Antibody Fv variants against the Wheat dwarf virus Rep endonuclease domain

The target is the endonuclease domain of Wheat dwarf virus replication-associated protein A: RVYSKYLFLTYPECTLEPQYALDSLRTLLNKYEPLYIAAVRELHEDGSPHLHVLVQNKLRASITNPNALNLRMDTSPFSIFHPNIQAAKDCNQVRDYITKEVDSDVNTAEWGTF

The starting Fv, with VH and VL each numbered sequentially, is: VH: QVQLQESGPGLVKPSETLSLTCTVSGFSLTDSSVHWVRQAPGKGLEWLGVIYYDGTATYNTPFTSRLTISVDTSKNQFSLKLSSVTAADTAVYYCARYYEASFDHWGQGTLVTVSS VL: EIVLTQSPDFQSVTPKEKVTITCRASQSVDQYLHWYQQKPDQSPKLLIKHVLVLESGIPSRFSGSGSGTDFTLTINSLEAEDAATYYCQQSEDLPITFGQGTKLEIK

The predicted pose of the binder on its target:
């Protein structure tokens, strides 16, 4: 369903720490050789937490299983977070979008070179 | 540095309570959990249980009536209490950090012998 | 409870040879299968997480493969220091369970 080096992920109602999500996605996407990941946690207008992730890979990711990038909370066995998975058509615009409302470093994690 | 260290008495009498402490440093309890695992001499690894950041504890089924796991977040200390011990509870007891659904760091382990 | 059965229980192997250890789960564990090495009088050490991803600092002669219920740990060119007991572990469901272990010795 998604075939791209560049992924934009949105986890609604997700309370995961950005660094944990970043680390988990580096592991899950390991075979595509990630080069850059930015994970940003923000509050939606209704107050619900959202997690946005931009991934740039060396190899083109082929994502056909919609559950392939689900994340689990290690601090609770009952919390599974399912993302909307999109190809990032303009990585600069996606990165600007996900970072525009973040006021604190605790809500952002980055790895690699953009 | 992620570090975990178990401590407690090495000898416990039958029918008494085994009590251990795990002291941790170098990581956040908001995205990691600390689990207890034991290994009887010459045997494999047996998961005992976990206490989560929200204070919820989950125990392996054989231990639900005897095991209590707790945390003191002000001291970064986890406690294990196993009541009514027998010789079958003789083992090395480990605490380990659970991160990305696997145990990436382990304490050195502490041997507890149950003997009169 | 998910049972993990390793094969073989014990293997004596010549240095530089390829070693294969299998782990079979009683039901699917998806990608939540991990491998540990334990040397005598030491704590277990994470080798491979999520079937195939090497933990930082683990030599590239170690690799993992498999899916669902059947998993393999491979040591491509055995070194003397690889003599240890190896465990698979699943985290798909509670209780967390380990395989019974595979003891690897050098001939």
């Amino acid at each position: 369903r998604v075939y791209s080096k560049y992924l934009f992920l949105t986890y609604p109602e997700c309370t995961l720490e950005p660094q944990y999500a970043l680390d988990s996605l580096r592991t899950l996407l390991n075979k595509y050789e990630p080069l850059y990941i930015a994970a940003v946690r923000e509050l939606h207008e209704d107050g619900s937490p959202h997690l946005h992730v931009l991934v740039q890979n060396k190899l083109r990711a082929s994502i056909t299983n919609p559950n392939a990038l689900n994340l689990r909370m290690d601090t609770s066995p009952f919390s599974i977070f399912h993302p909307n998975i999109q190809a990032a058509k303009d990585c600069n615009q996606v990165r600007d979008y996900i970072t525009k409302e973040v006021d604190s470093d605790v809500n952002t994690a980055e790895w690699g070179t953009f | 540095q992620v570090q975990l260290q178990e401590s407690g008495p090495g000898l416990v009498k039958p029918s008494e309570t085994l009590s251990l402490t795990c002291t941790v440093s170098g990581f956040s309890l908001t995205d990691s959990s600390v689990h207890w695992v034991r290994q009887a001499p010459g045997k494999g690894l047996e998961w005992l249980g976990v206490i989560y950041y929200d204070g919820t504890a989950t125990y392996n089924t054989p231990f639900t009536s005897r095991l209590t796991i707790s945390v003191d977040t002000s001291k970064n200390q986890f406690s294990l209490k196993l009541s009514s011990v027998t010789a079958a509870d003789t083992a090395v007891y480990y605490c380990a950090r659970y991160y990305e659904a696997s145990f990436d760091h382990w304490g050195q382990g502490t041997l507890v012998t149950v003997s009169s | 409870e998910i049972v993990l059965t390793q094969s073989p229980d014990f293997q004596s192997v010549t240095p530089k040879e390829k070693v294969t250890i299998t782990c079979r789960a009683s039901q699917s564990v998806d990608q939540y299968l991990h491998w540990y090495q334990q040397k005598p009088d030491q704590s277990p050490k994470l080798l491979i997480k999520h079937v195939l991803v090497l933990e930082s600092g683990i030599p590239s002669r170690f690799s993992g493969s498999g899916s669902g219920t059947d998993f393999t740990l491979t040591i491509n060119s055995l070194e003397a220091e690889d003599a240890a007991t190896y465990y698979c572990q699943q985290s798909e469901d509670l209780p967390i369970t380990f395989g019974q272990g595979t003891k690897l010795e050098i001939k």

All structures and outcomes here are computed predictions, not assay measurements.

The first variant is VH Y98K + VL K49A, and its predicted binding is far weaker than that of the starting design, which remains the baseline. VH K98 forms a salt bridge with target D74 where the tyrosine packed, and VL A49 loses the lysine's contact with target T27. The new charge pair apparently cannot repay the lost packing, though either mutation could be responsible.

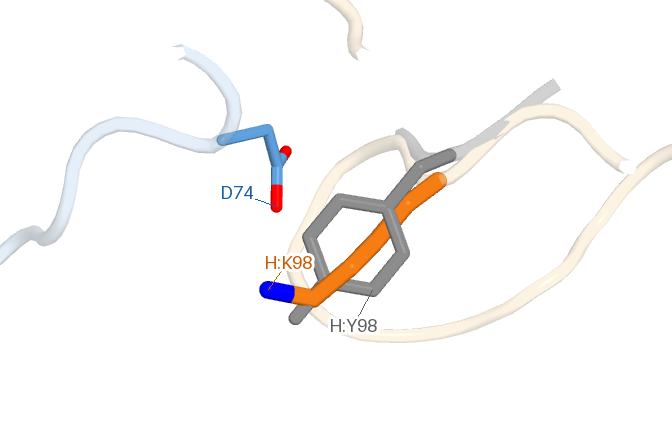
VH Y98K beside target D74, with the old side chain gray, the new one orange and target residues blue. Throughout, dashed lines are the polar contacts of just the one model drawn; the description keeps to bonds found in a majority of the models.

Binding-wise, VH Y53S + VH E100A + VH A101K + VL E92Q is predicted to be impaired. VH A100 rests on target Y20, giving up hydrogen bonds to target T27 and D74, and VH S53 makes no stable contact. VH K101 brings a positive charge close to target R72, while VL Q92 replaces the salt bridge to that arginine with a hydrogen bond. Both changes plausibly make the site less welcoming to it.

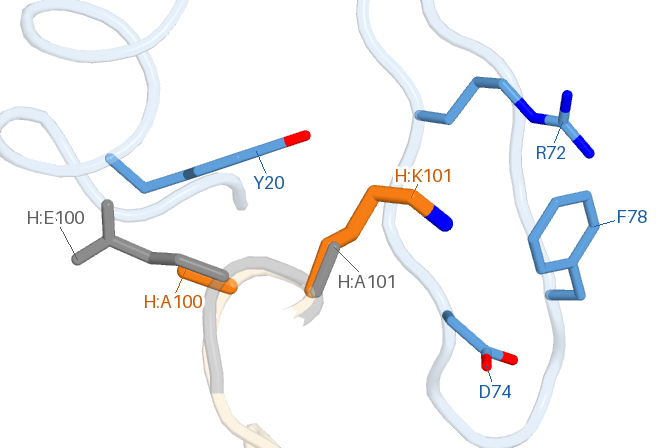
VH E100A + VH A101K with target Y20, R72, D74 and F78, the old binder overlaid on the new pose.

The VH Y98F + VH A101M mutant is expected to bind less tightly than the baseline. VH F98 still lies against target D74 and also reaches F78. VH M101 contacts target R72, D74 and F78 but lacks the alanine's backbone hydrogen bond to D74, which VH Y99 now makes. The added nonpolar surface may be a poor match for two charged side chains.

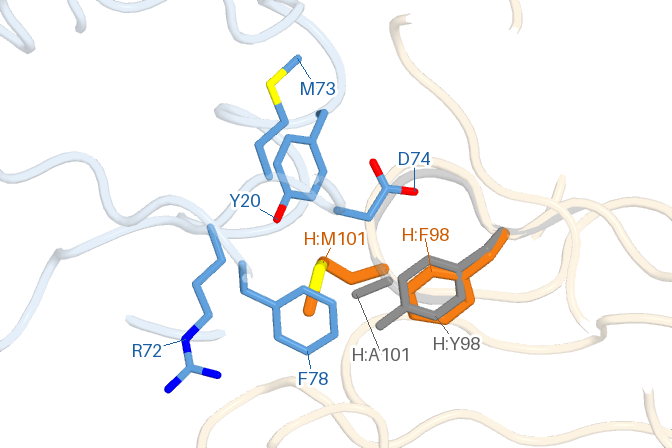
VH Y98F + VH A101M with target Y20, R72, M73, D74 and F78, the old binder overlaid on the new pose.

The predicted binding call for VH A101M alone is a loss. Methionine again lies against target R72 and D74 without the backbone hydrogen bond, and new hydrogen bonds from VH S33 and VH Y52 to target D74 do not compensate. This mutation is therefore unfavorable even without VH Y98F.

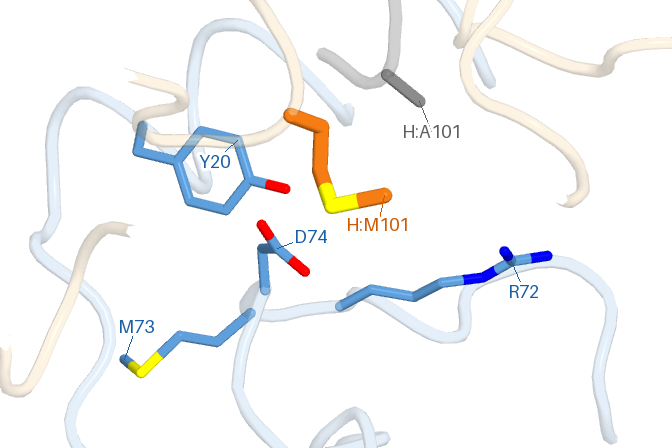
VH A101M with target Y20, R72, M73 and D74.

VL K49H + VL H50T + VL V53S + VL L94D is computed to be strongly unfavorable for binding. In the baseline, VL K49, H50 and V53 all lean on T27 in the target helix, while VL L94 has no stable contact. The variant cannot be placed reliably on the target, so its contacts are unknown. Disrupting that cluster is one possible cause.

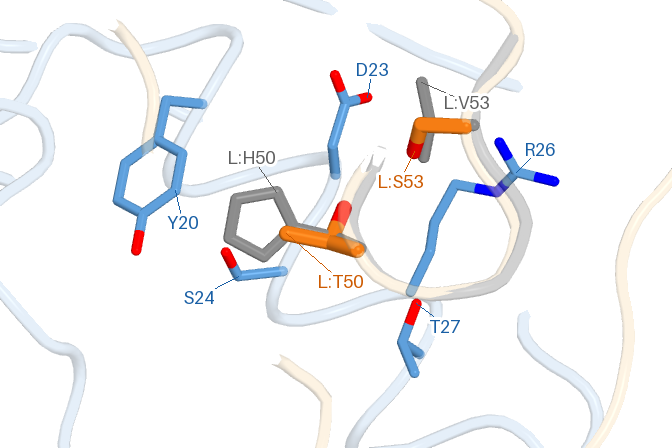
VL H50T + VL V53S with target Y20, D23, S24, R26 and T27, the old binder overlaid on the new pose.

Next is VH Y53R, in CDR-H2, whose predicted binding is stronger than that of the baseline. The tyrosine only grazes target T75 and the arginine has no lasting contact, so local contacts do not explain the gain. Elsewhere, VL L52 comes to rest on target R26, suggesting an indirect effect on how the Fv sits. This variant becomes the baseline.

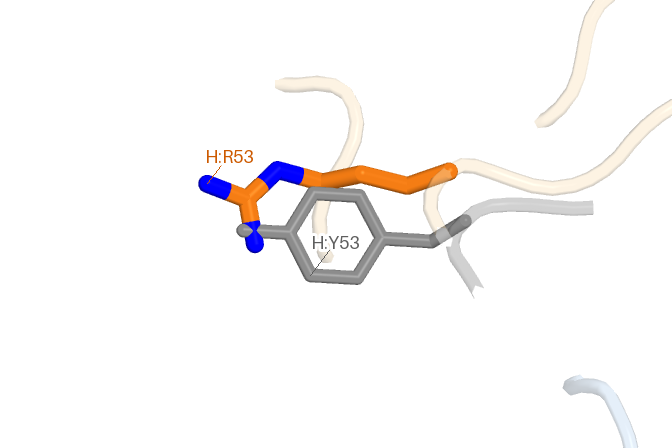
VH Y53R, the old binder overlaid on the new pose, with no target residue near enough to draw.

In the model, binding of VH Y52K + VL Y32D is severely impaired. VH Y52 lies on target T75 and S76, whereas the lysine meets target F78. VL D32 trades the tyrosine's packing on target R72 for a salt bridge, and the Fv adopts a different pose. As with VH Y98K, a new salt bridge does not rescue a variant that gives up aromatic packing.

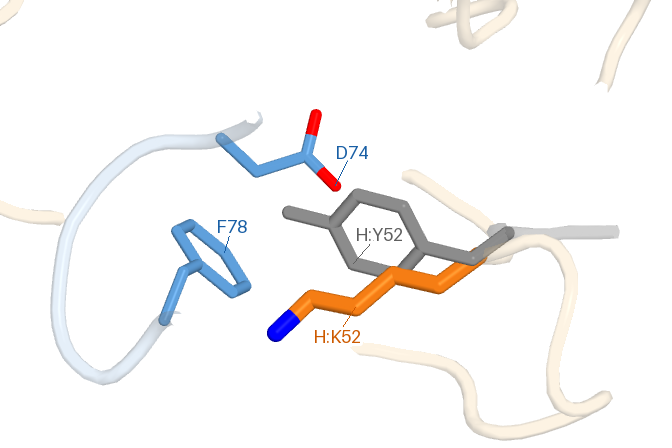
VH Y52K with target D74 and F78, the old binder overlaid on the new pose.

The VH Y52W + VH Y98F mutant is expected to bind about as well as the baseline. The larger VH W52 spans target D74 through P77, while VH F98, lacking a hydroxyl, stays against target D74 without the hydrogen bond. The pose shifts, and VL Q31 and H50 lose interactions with target T27. Gains and losses appear to cancel, and neither mutation is kept.

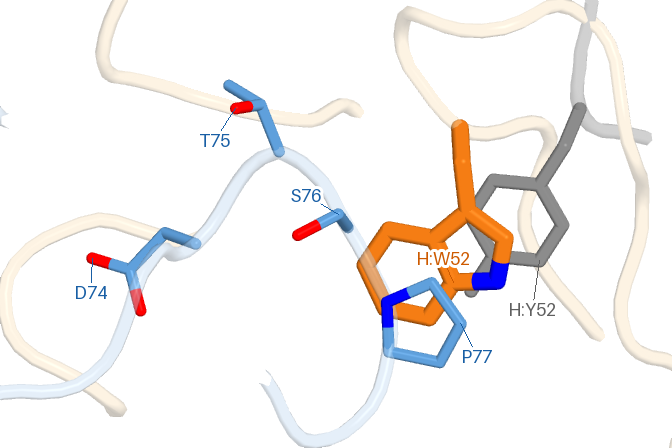
VH Y52W with target D74, T75, S76 and P77.

For VL Q31I, in CDR-L1, the computed call is a loss of binding. Glutamine contacts target T27 and L28, while isoleucine contacts S24 and T27. VH E100 and VH D31 end up near the like charges of target D23 and E17, respectively, and contacts with target R26, R72 and S76 are lost. These knock-on changes may account for the result.

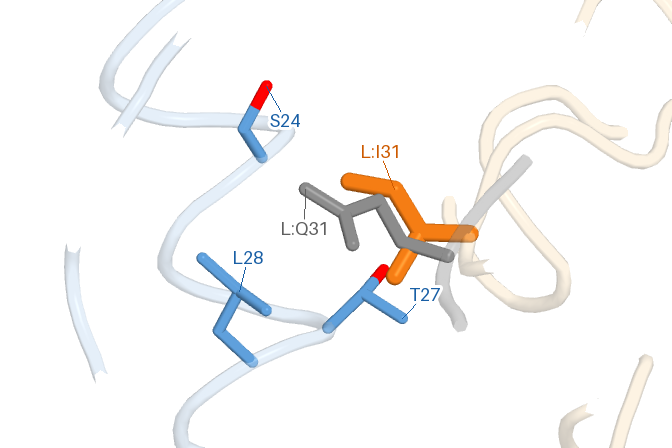
VL Q31I with target S24, T27 and L28.

VH E100Q + VL L52S is predicted to be unfavorable for binding. In a shifted pose, VH Q100 leaves target Y20 and forms hydrogen bonds with target D23, T27 and D74. The small VL S52 loses the leucine's hold on target R26, T27 and N30, and VL Q31 also comes off the helix. The new polar contacts seem unable to replace that packing.

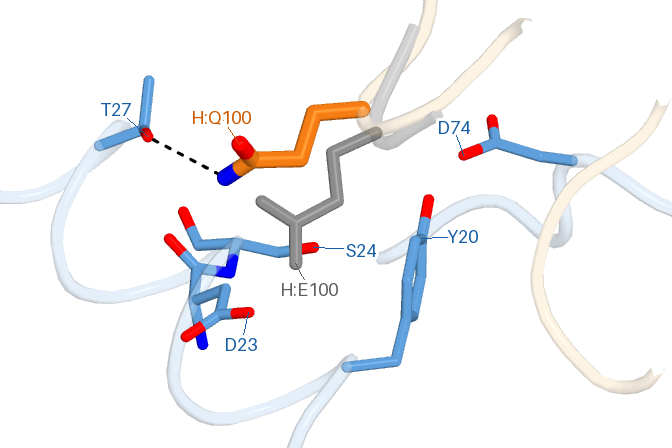
VH E100Q with target Y20, D23, S24, T27 and D74, the old binder overlaid on the new pose.

The variant assessed next is VH S33N + VH Y99L + VH A101F + VL Q31I, and its predicted binding is stronger than the baseline's. Where alanine only brushes target Y20 and D74, VH F101 in CDR-H3 settles against target Y20, R72, M73 and D74, with a backbone hydrogen bond to D74. VH N33 adds a hydrogen bond to target T75, VH L99 stays marginal, and VL I31 covers target S24, T27 and L28. VL E92 regains its salt bridge with target R72.

A ring bridging the target's helix and strand is a likely contributor, although this variant does not isolate it. All four mutations enter the baseline, including VL Q31I, which was unfavorable alone.

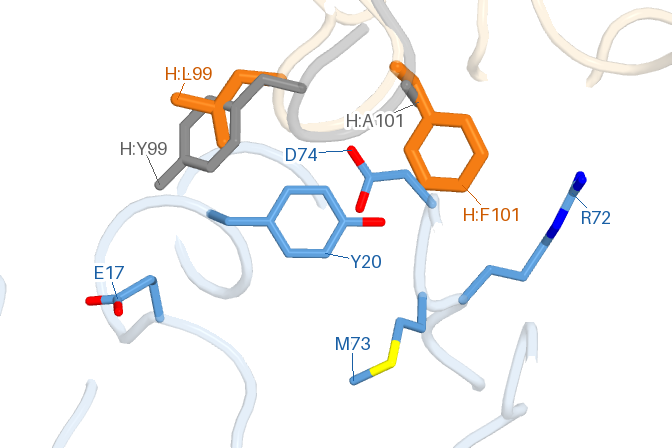
VH Y99L + VH A101F with target E17, Y20, R72, M73 and D74.

Binding-wise, VH F101Q is modelled as impaired. Glutamine forms a hydrogen bond with target Y20 and still touches D74, but loses the packing on target Y20, R72 and M73 and the backbone bond to D74. This single mutation supports the idea that the phenyl ring's fit matters more here than a polar bond to the tyrosine.

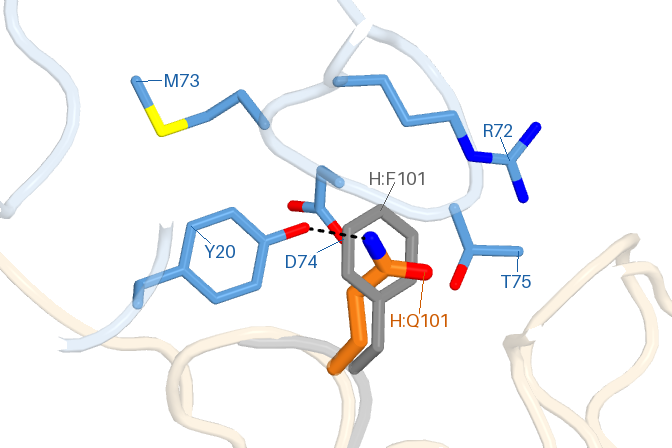
VH F101Q with target Y20, R72, M73, D74 and T75.

The VH Y52L + VH D54H + VH E100M + VL L52F mutant is expected to bind far less tightly than the baseline. VH L52 loses the tyrosine's contact with target F78, and VH H54 has no stable partner. VH M100 lies on target L16, Y20 and M73 but drops the backbone bond to D74, while VL F52 no longer reaches target R26. The damage cannot be assigned to any one of these.

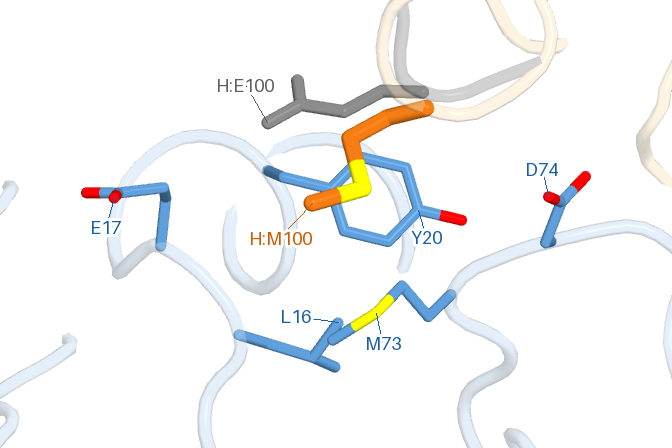
VH E100M with target L16, E17, Y20, M73 and D74.

The predicted binding call for VH F101W + VL V53Y is a large loss. Both mutations enlarge residues already in contact, VH F101 between target Y20 and R72 to D74, and VL V53 against target D23. Crowding is a reasonable guess, but the modelled complex is too uncertain to show it.

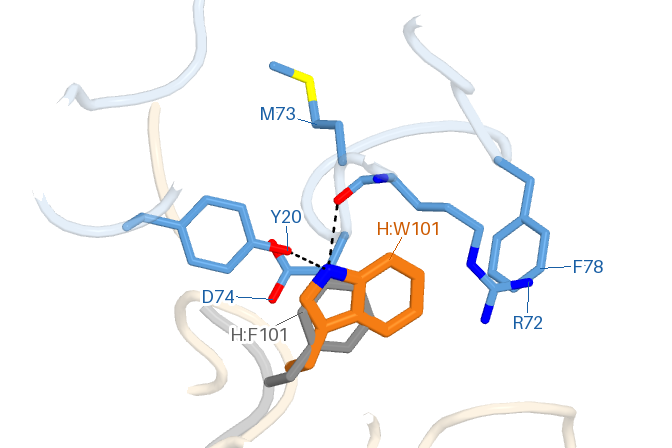
VH F101W with target Y20, R72, M73, D74 and F78.

VL H50Q, in CDR-L2, is computed to be slightly unfavorable for binding. The backbone hydrogen bond to target T27 survives, and the side chain exchanges packing on target Y20 for packing and a hydrogen bond on target S24. The ring's contact with the tyrosine seems to be worth a little more.

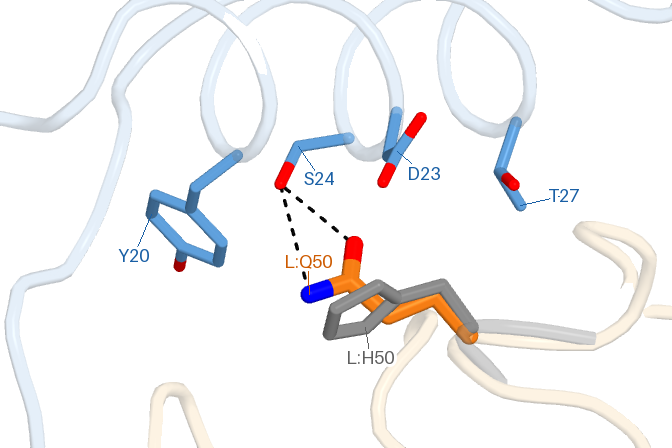
VL H50Q with target Y20, D23, S24 and T27.

With VH Y52W + VH E100N + VL L52I + VL V53T, predicted binding is weaker than that of the baseline. VH N100 keeps the glutamate's contacts and adds a hydrogen bond to target E17, and VL T53 stays on target D23. However, VH W52 leaves target F78, VL I52 retains only target R26, and VL K49 loses its salt bridge with target D23. These losses probably outweigh the added hydrogen bonding.

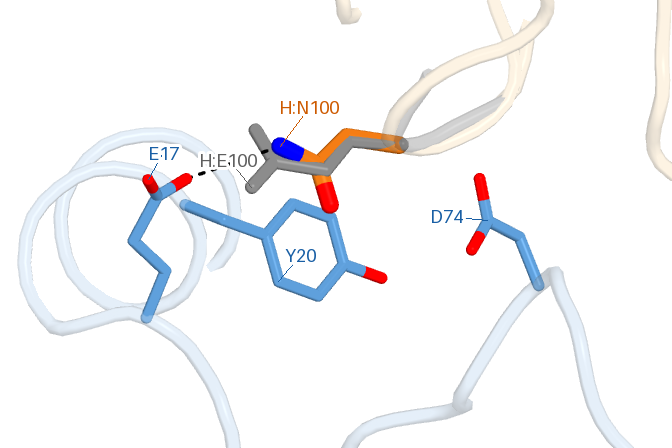
VH E100N with target E17, Y20 and D74.

In the model, binding of VH T58D + VH E100H is improved. VH H100 preserves the packing on target Y20 and the backbone bond to D74, and also reaches target E17. VH position 58 has no stable contact before or after. Replacing a negative charge with a ring near acidic target residues is the likelier explanation, though the mutations are not tested separately. Both join the baseline.

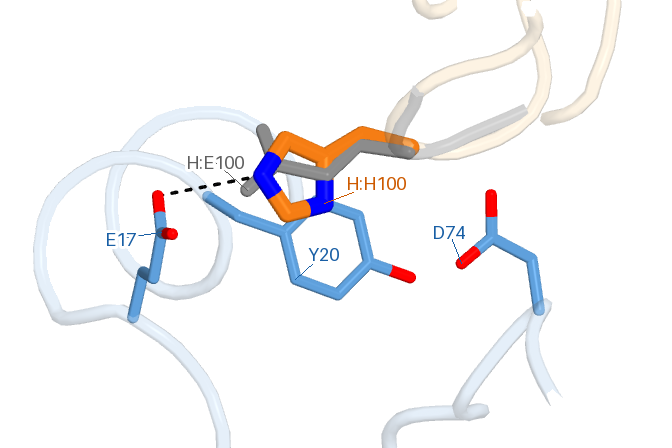
VH E100H with target E17, Y20 and D74.

The VH F101M + VL I31S mutant is expected to bind much more weakly than the baseline. VH M101 still touches target Y20 and D74 but loses target R72, M73 and the backbone bond. VL S31 keeps only target T27, and VL L52 slips off target R26. Thinner packing on both strand and helix plausibly explains the size of the drop.

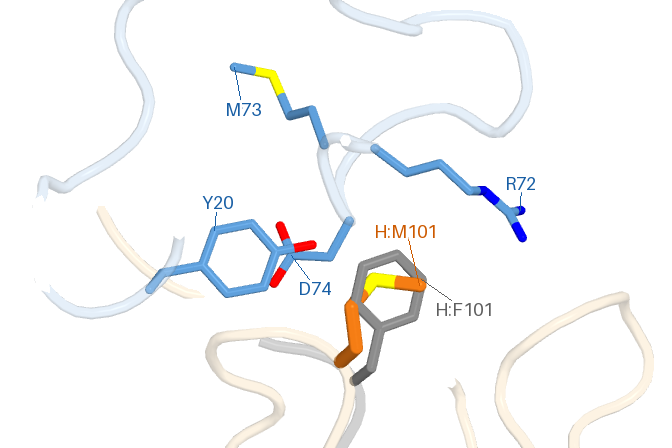
VH F101M with target Y20, R72, M73 and D74.

The best design carries VH S33N + VH Y53R + VH T58D + VH Y99L + VH E100H + VH A101F + VL Q31I. It has a confidently modelled interface and is predicted to bind far better than the starting design.

Its sequence is: VH: QVQLQESGPGLVKPSETLSLTCTVSGFSLTDSNVHWVRQAPGKGLEWLGVIYRDGTADYNTPFTSRLTISVDTSKNQFSLKLSSVTAADTAVYYCARYLHFSFDHWGQGTLVTVSS VL: EIVLTQSPDFQSVTPKEKVTITCRASQSVDIYLHWYQQKPDQSPKLLIKHVLVLESGIPSRFSGSGSGTDFTLTINSLEAEDAATYYCQQSEDLPITFGQGTKLEIK

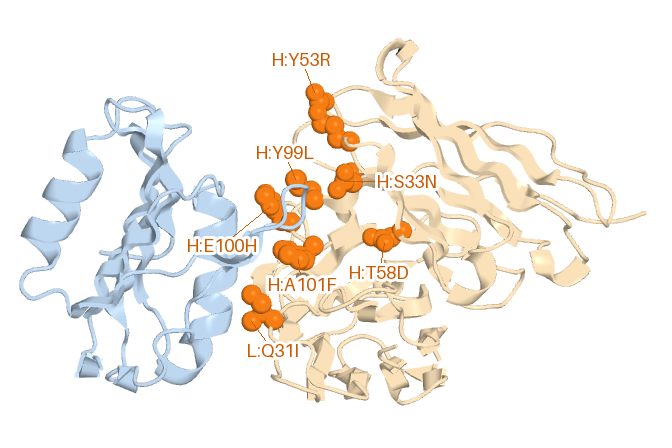
The final complex, with the target pale blue, the binder pale orange and side chains that differ from the start as orange spheres.

The predictions favor a binder that holds both the target helix from Y20 to N30 and the strand and loop from R72 to F78. CDR-H3 links the two, with VH H100 and F101 each touching target Y20 and making a backbone hydrogen bond to target D74. Phenylalanine is the preferred residue at VH 101, where methionine and glutamine each lose as single mutations, and lysine and tryptophan appear only in losing combinations.

On the helix, the favored residues are aliphatic at VL I31, V51, L52 and V53, with VL H50 against target Y20 and VL K49 paired with target D23. On the strand and loop, they are aromatic at VH Y52, VH Y98 and VL Y32, with VL E92 supplying a negative charge for target R72. VH R53 also helps, for no reason evident in its own contacts.

The predictions disfavor swapping those tyrosines for charged residues, placing a positive charge beside target R72, and shrinking the helix-facing VL side chains to small polar ones, although this evidence comes from combined mutations. In these models, an extra hydrogen bond or salt bridge seldom makes up for lost packing.